# Mutating a minibinder against an endoribonuclease L-PSP family protein

The surface covered by the binder has three parts: an alanine-rich helix face with polar residues along its edge, a stretch near the N-terminus that runs into a short strand, and a leucine-bearing loop. It belongs to an endoribonuclease L-PSP family protein from Burkholderiales, and the binder is a helical miniprotein of 74 residues.

Target sequence: MPAGHYAPAIIHDQLVYMSGTLPLGLSTHAPTPDSSFEAQLRQLLANCDAVLHAAGSATHKVISFTLYLTELGDWDAADQLLADFFGEHRPSRSVICVPRIRKGYAVQATLIAAL

Starting binder: SRARIERLIEVLASGNEEVQERLREALAALEAGDVEAARRGLRALARDHGEVVEIVLWFADRALYDEIMDEENQ

Predicted starting complex, target first:
């Protein structure tokens, strides 16, 4: 398995810079690239929350959030799940359609958050 | 802190009791100062679960992260 030359997250000047996060999981219930978009995005968001927490941050402290998806038709589902995830919090946000994501996943994210 | 890392283990290794237990054992060994036991356990896990070990170890122990992940890159 190739390991990249990057960190899961960097903390600098009271900010968390999270690397591109995938819907990774080891559970028998964890999504694969063949799973529905919604299942993949739910796992991705759970992973983001867990990394934020490990870094000493939280979802309500996210400043900028970028979501990459491979099918534009998934936009409305993404919008709904992101609204559920952030609740009352409204970060700066981009949702961008790209040709492919590593390992064939349907979705990936990166973010910047305050401590 | 160990509490912050527990959520990572729960989310990334959810439903895989063996991996969760092995990660917790390795982290407990680190807390006890038994760095060699921790290193052995984390290397074994990294062979099959490298991406999860990478994320957990980054927050748990940066020196050990550098050691183990440099080995995986060679």
């Amino acid at each position: 398995m190739p390991a990249g030359h990057y960190a899961p997250a960097i903390i600098h000047d009271q900010l968390v810079y999270m690397s591109g996060t995938l819907p990774l999981g080891l559970s028998t219930h964890a999504p694969t690239p063949d799973s529905s978009f919604e299942a993949q995005l739910r796992q991705l968001l759970a992973n983001c929350d867990a990394v934020l927490h490990a870094a000493g941050s939280a979802t309500h402290k996210v400043i900028s959030f970028t979501l990459y998806l491979t099918e534009l038709g998934d936009w409305d589902a993404a919008d709904q799940l992101l609204a559920d995830f952030f609740g009352e919090h409204r970060p700066s946000r981009s949702v961008i359609c790209v040709p492919r994501i590593r390992k064939g996943y349907a979705v990936q994210a990166t973010l910047i958050a305050a401590l | 802190s160990r509490a912050r890392i527990e959520r990572l283990i729960e989310v990334l290794a959810s439903g895989n009791e063996e991996v969760q237990e092995r990660l917790r054992e390795a982290l407990a060994a680190l807390e006890a100062g038994d760095v060699e036991a921790a290193r052995r356990g984390l290397r074994a896990l990294a062979r099959d679960h490298g991406e999860v070990v990478e994320i957990v170890l980054w927050f748990a122990d940066r020196a050990l992260y550098d050691e183990i992940m440099d080995e995986e890159n060679q």

All structures and outcomes here come from computed predictions, with no affinity measured. Each candidate is compared with the baseline, the best design up to that point. Mutations are always in the binder, and target residues are marked as such.

## Ala3→His, Leu8→Tyr and Val11→Asn

This candidate is predicted to be severely damaging, and the model cannot place it reliably. In helix 1 of the baseline, Leu8 rests on target Ala50, Val51 and Ala54, Val11 lies against target Ala46, Asn47 and Ala50, and Ala3 only grazes target His53. A bulky phenol and a polar amide plausibly suit this largely nonpolar face poorly, although their effects cannot be separated.

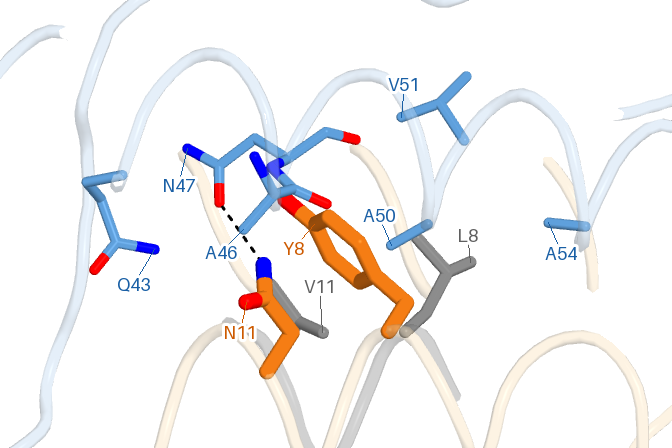
Val11→Asn and Leu8→Tyr beside target Ala46, Asn47, Ala50, Val51 and Ala54, with old side chains gray, new ones orange and target residues blue. Here and below, any dashes link polar atoms that lie close in one sampled model; the discussion ignores those that don't recur across predictions.

## Arg7→Asp and Phe59→Asn

The pair is expected to reduce affinity sharply, and no dependable complex emerges. Arg7 forms a salt bridge with target Asp49, which another aspartate would tend to repel. Phe59, in helix 4, covers target Val51, Ala54 and Ala55, a greasy patch that asparagine is ill equipped to bury. Either change could be responsible.

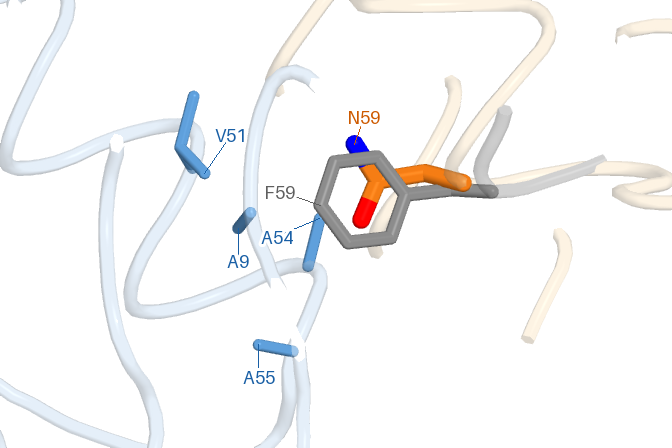
Phe59→Asn near target Val51, Ala54 and Ala55.

## Arg7→Asp and Trp58→Glu

These mutations are predicted to be strongly deleterious, leaving the binder's position uncertain. Besides removing the Arg7 salt bridge, they take away an indole that lies across target Ala7, Pro8 and Ile10 and hydrogen-bonds to the backbone of target Ala9. Glutamate offers neither a broad nonpolar face nor a side-chain hydrogen-bond donor.

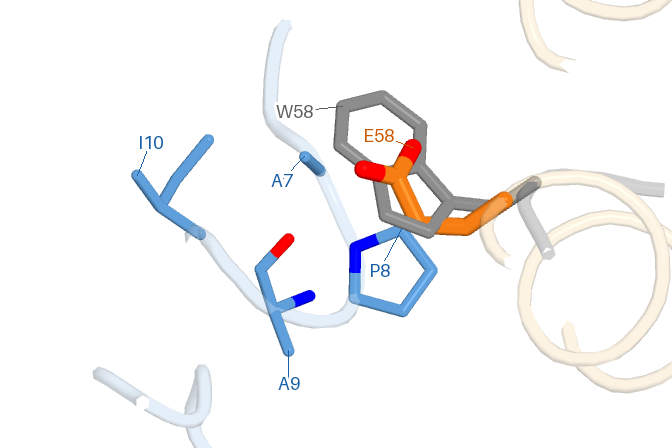
Trp58→Glu beside target Ala7, Pro8, Ala9 and Ile10.

## Leu8→Trp and Tyr65→Ala

By the model, this candidate is far less likely to bind, and it finds no convincing placement. Tryptophan may be too large for the space Leu8 fills against the target helix. Tyr65, in helix 5, only brushes target Tyr6, but its truncation could also contribute.

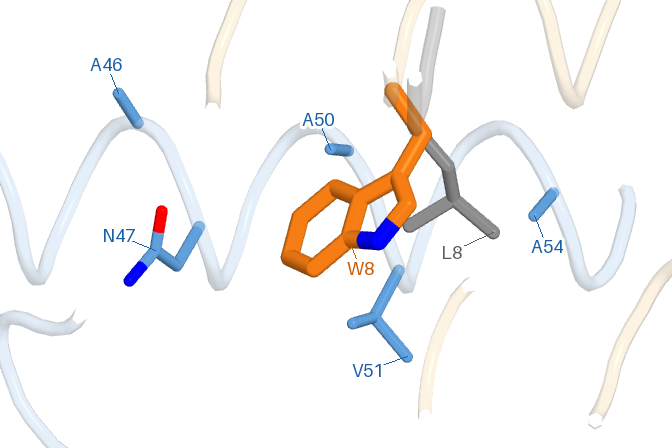
Leu8→Trp against target Ala50, Val51 and Ala54.

## Leu42→Phe and Tyr65→Trp

Together these are predicted to be advantageous. Position 42, in helix 3, has no persistent target contact with either side chain. Trp65 lightly touches target Pro8 as well as Tyr6, and binder Asn73 gains a hydrogen bond to the backbone of target Ala3. Helix 5 may sit better against the target's N-terminal stretch, though the contacts explain little. Both mutations enter the baseline.

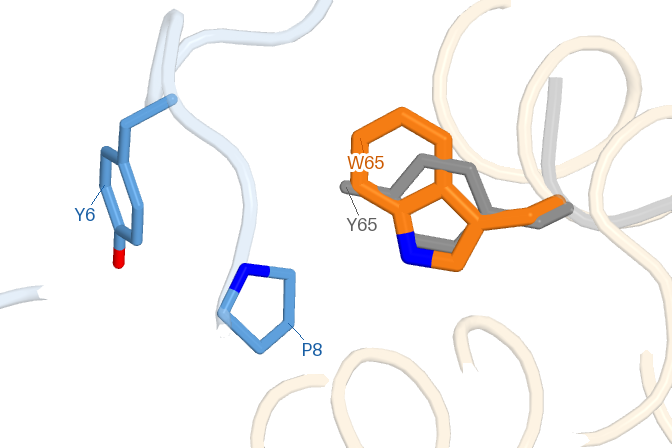
Tyr65→Trp near target Tyr6 and Pro8.

## Val19→Ala and Trp58→Lys

The combination is predicted to impair binding greatly. Ala19, in helix 2, scarcely reaches target Leu26, which valine contacts. Lys58 hydrogen-bonds to the backbone of target Gly4 and Tyr6 and still meets Pro8, but gives up tryptophan's contacts with target Ala7, Ala9 and Ile10. The hydrogen bond from binder Asn73 also disappears. The new polar contacts apparently cannot replace the lost nonpolar cover.

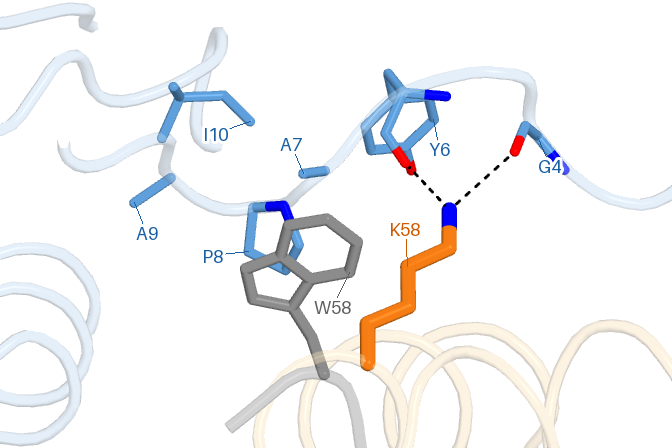
Trp58→Lys among target Gly4, Tyr6, Ala7, Pro8, Ala9 and Ile10.

## Ser14→Gly and Ile55→Tyr

This candidate is expected to enhance affinity. Gly14, in the loop after helix 1, keeps the backbone-to-backbone hydrogen bond with target Ser27 while losing serine's other bond to that residue. Tyr55, in helix 4, retains the contact with target Pro8 and extends to target Val51, and the backbone of binder Val11 gains a bond to target Gln43. Greater loop freedom or the longer reach could explain the gain. Both mutations carry forward.

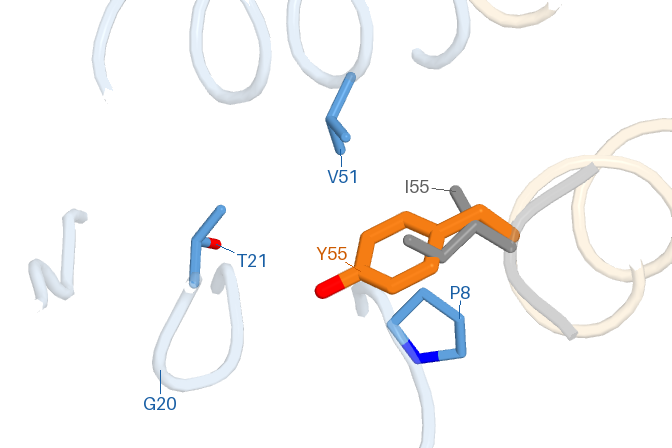
Ile55→Tyr near target Pro8 and Val51.

## Leu8→Met, Phe59→Leu and Asn73→Asp

A large reduction in affinity is expected here. Met8 loses target Ala54, Leu59 keeps only Ala54 from the phenylalanine's patch, and Asp73 cannot donate asparagine's hydrogen bond to the target Ala3 backbone. Hydrogen bonds appear elsewhere, including one from binder Arg7 to target His53, but seemingly do not offset the thinner packing.

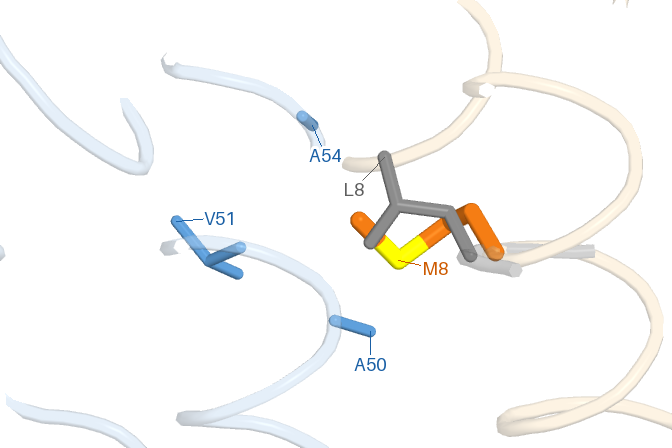
Leu8→Met beside target Ala50, Val51 and Ala54.

## Val19→Leu, His49→Phe and Tyr55→Ile

The model makes this candidate more likely to bind. Leu19 and Phe49, in helices 2 and 3, both keep their contact with target Leu26, plausibly giving it a more hydrophobic seat. Binder Asn16 now hydrogen-bonds to the target Leu26 backbone, binder Leu12 pairs with the backbone of target Ser27, and binder Gly14 switches to target Thr28.

Ile55 gives up target Val51, so the tyrosine is dispensable in this setting. Binder Leu8 also loses target Ala54, and binder Leu12 loses target Asn47. All three mutations join the baseline, returning position 55 to its starting residue.

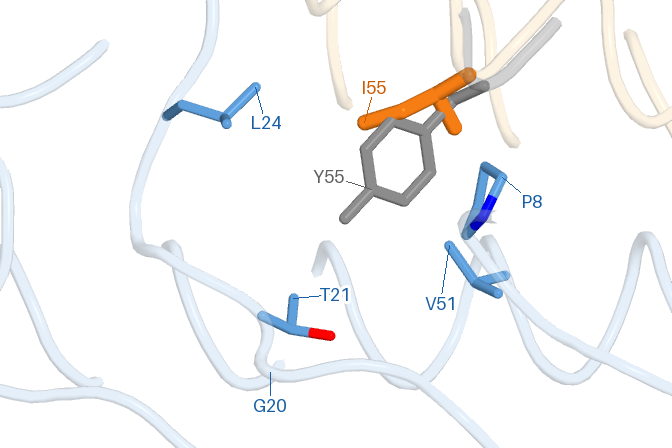
Tyr55→Ile near target Pro8, Leu24 and Val51.

## Ala3→Arg, Arg7→Glu and Leu8→Ile

This set is predicted to be highly damaging. Arg3 finds no lasting partner, while Glu7 loses the salt bridge to target Asp49 and only skims target Ala50 and His53. The β-branched Ile8 trades target Val51 for Ala54. Charge reversal and altered shape may both unsettle helix 1.

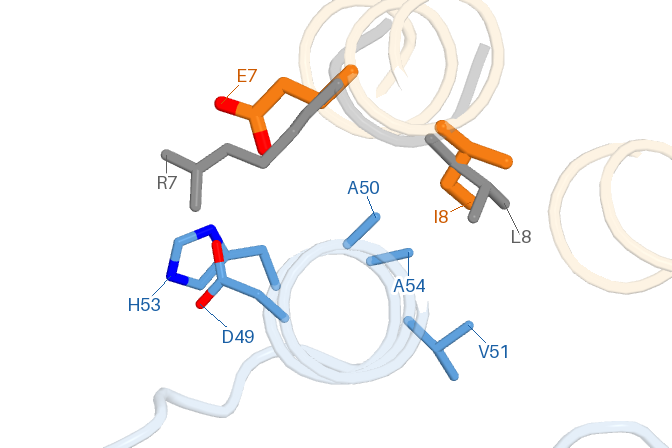
Leu8→Ile and Arg7→Glu facing target Asp49, Ala50, Val51, His53 and Ala54.

## Asn16→Lys and Glu51→Phe

These mutations are predicted to impair binding. Glu51, in helix 4, forms salt bridges with target Arg102 and Lys103 and a hydrogen bond with target Tyr6. Phe51 abandons these and lies against target Leu24, Gly25 and Leu26. Lys16 contacts target Leu26 and Ser27 but lacks asparagine's bond to the backbone. Both sites exchange specific polar interactions for packing, which appears a poor trade.

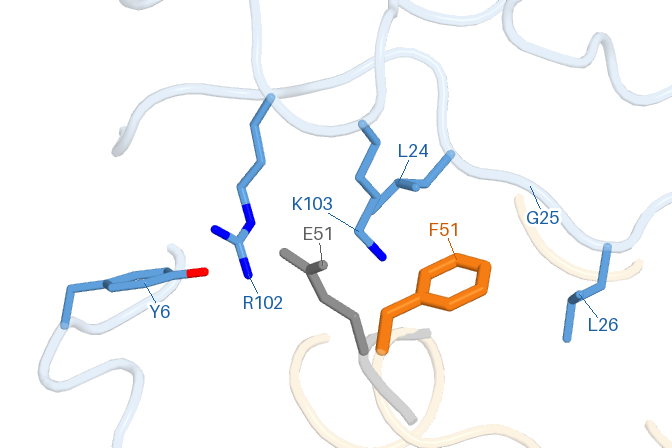
Glu51→Phe among target Tyr6, Leu24, Gly25, Leu26, Arg102 and Lys103.

## Glu51→Trp and Glu72→Arg

The pair is predicted to be deleterious. Trp51 touches target Leu24 and Gly25 but loses glutamate's salt bridges and hydrogen bond. Position 72, in helix 5, only grazes the target's N-terminus with either residue, so position 51 is the likelier cause.

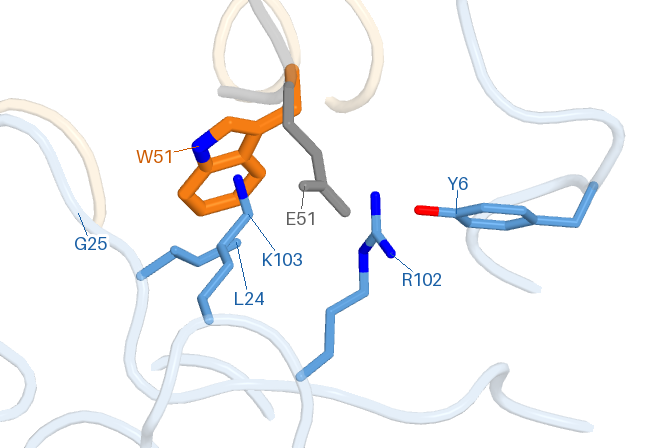
Glu51→Trp near target Tyr6, Leu24, Arg102 and Lys103.

## Trp58→Glu and Asn73→Asp

This candidate is much less likely to bind, by the model, which settles on no trustworthy arrangement. Both mutations replace a donor to the target backbone, at Ala9 and Ala3 respectively, with a carboxylate. Removing the indole also takes away its cover over target Ala7 through Ile10, probably the greater loss.

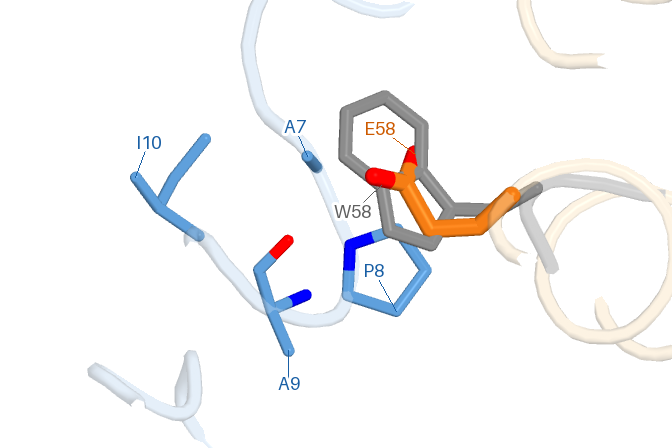
Trp58→Glu facing target Ala7 through Ile10.

## Arg7→Glu and Gly14→Asp

Affinity is expected to fall with these mutations. Asp14 preserves the backbone pairing with target Thr28. Glu7 hydrogen-bonds to target His53, but forfeits the salt bridge to target Asp49 and the contact with target Ala50. The charge reversal is the more evident explanation, although aspartate might also constrain the loop.

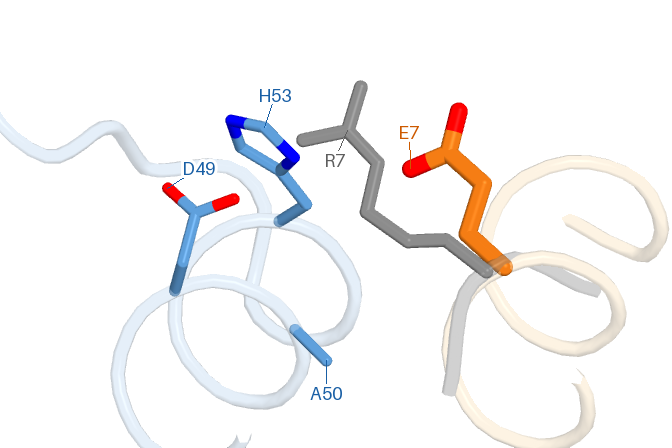
Arg7→Glu near target Asp49, Ala50 and His53.

## Phe59→Leu and Glu72→Met

The prediction for this pair is impaired binding. Leu59 still meets target Ala54 and Ala55 but no longer reaches target Val51, and binder Leu8 loses that residue too. Met72 gains contact with target Ala3, which apparently does not compensate for the poorer coverage of the helix.

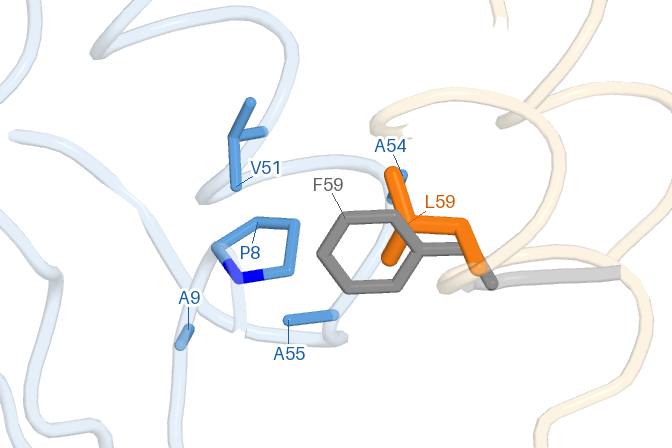
Phe59→Leu beside target Val51, Ala54 and Ala55.

## Phe49→Tyr and Phe59→His

This candidate is predicted to be damaging, although both new rings keep their partners: target Leu26 for Tyr49, and target Val51, Ala54 and Ala55 for His59. Binder Trp58 shifts from target Ile10 to Ile11. The contacts offer no clear explanation, but burying more polar rings against nonpolar surfaces may carry a cost.

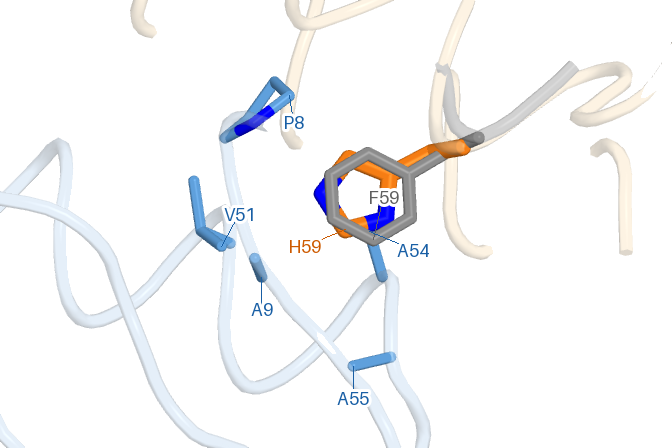
Phe59→His against target Val51, Ala54 and Ala55.

## Ala13→Gly and Phe59→Leu

These mutations are expected to reduce affinity substantially, and the modelled placement becomes unreliable. Ala13 only brushes target Leu26 and Ser27, but glycine could loosen the end of helix 1. That may compound the loss of the Phe59 ring, since the candidate pairing Leu59 with Met72 suffers less.

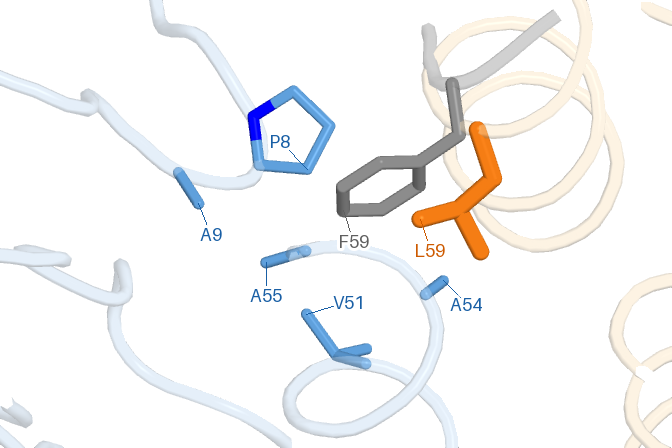
Phe59→Leu near target Val51, Ala54 and Ala55.

## Arg7→Gln and Glu51→Tyr

The two are predicted to be deleterious. Gln7 keeps its contacts with target Ala50 and His53, but a neutral hydrogen bond replaces the salt bridge to target Asp49. Tyr51 retains target Leu24 while losing target Tyr6, Arg102 and Lys103. Removing charge pairs at both sites probably accounts for the decline.

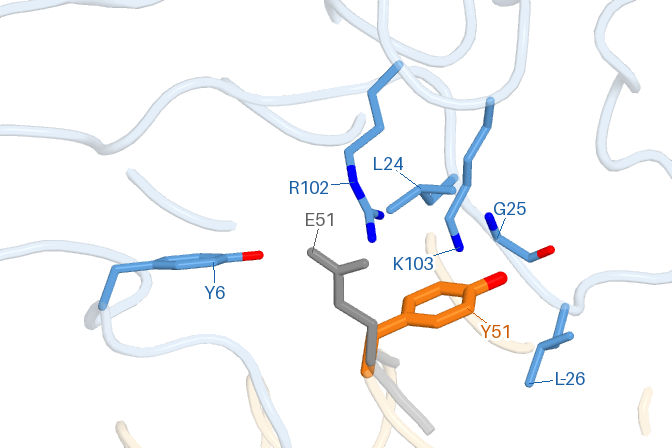
Glu51→Tyr near target Tyr6, Leu24, Arg102 and Lys103.

## The final design

The best design is the baseline formed by Val19→Leu, His49→Phe and Tyr55→Ile. It differs from the start by Ser14→Gly, Val19→Leu, Leu42→Phe, His49→Phe and Tyr65→Trp. Its interface is modelled with confidence, and it is predicted to be far more likely to bind than the starting binder.

Final binder: SRARIERLIEVLAGGNEELQERLREALAALEAGDVEAARRGFRALARDFGEVVEIVLWFADRALWDEIMDEENQ

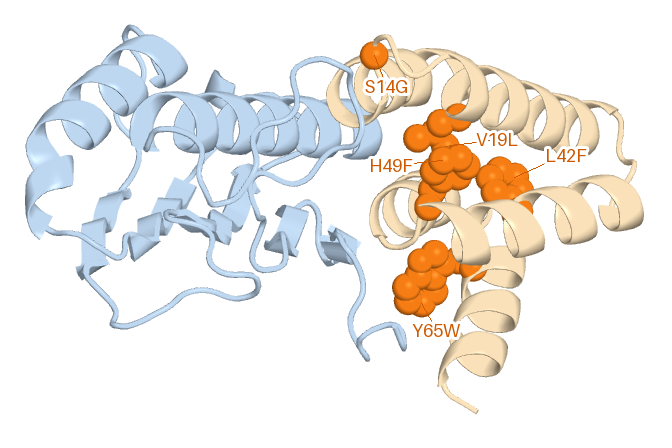
The whole final complex, with the target pale blue, the binder pale orange and side chains that differ from the start as orange spheres.

## What the target wants from a binder

Because mutations are always combined, preferences at single positions remain inferences. Against the target helix, the predictions favor aliphatic Leu8 and Val11 and the nonpolar ring of Phe59. Along the target's N-terminal stretch, they favor Trp58, which supplies both a broad face and a backbone hydrogen bond, supported by Ile55, Trp65 and Asn73.

Around target Leu26, the predictions favor hydrophobic Leu19, Phe49 and Val52, while binder Leu12, Gly14 and Asn16 hydrogen-bond to the target loop's backbone. They also favor complementary charges: binder Arg7 opposite target Asp49, and binder Glu51 opposite target Arg102 and Lys103.

The changes to avoid, by these predictions, are acidic or neutral replacements for Arg7, aromatics at 51, charged residues at 58, smaller or more polar residues at 59, and bulkier or reshaped side chains at 8.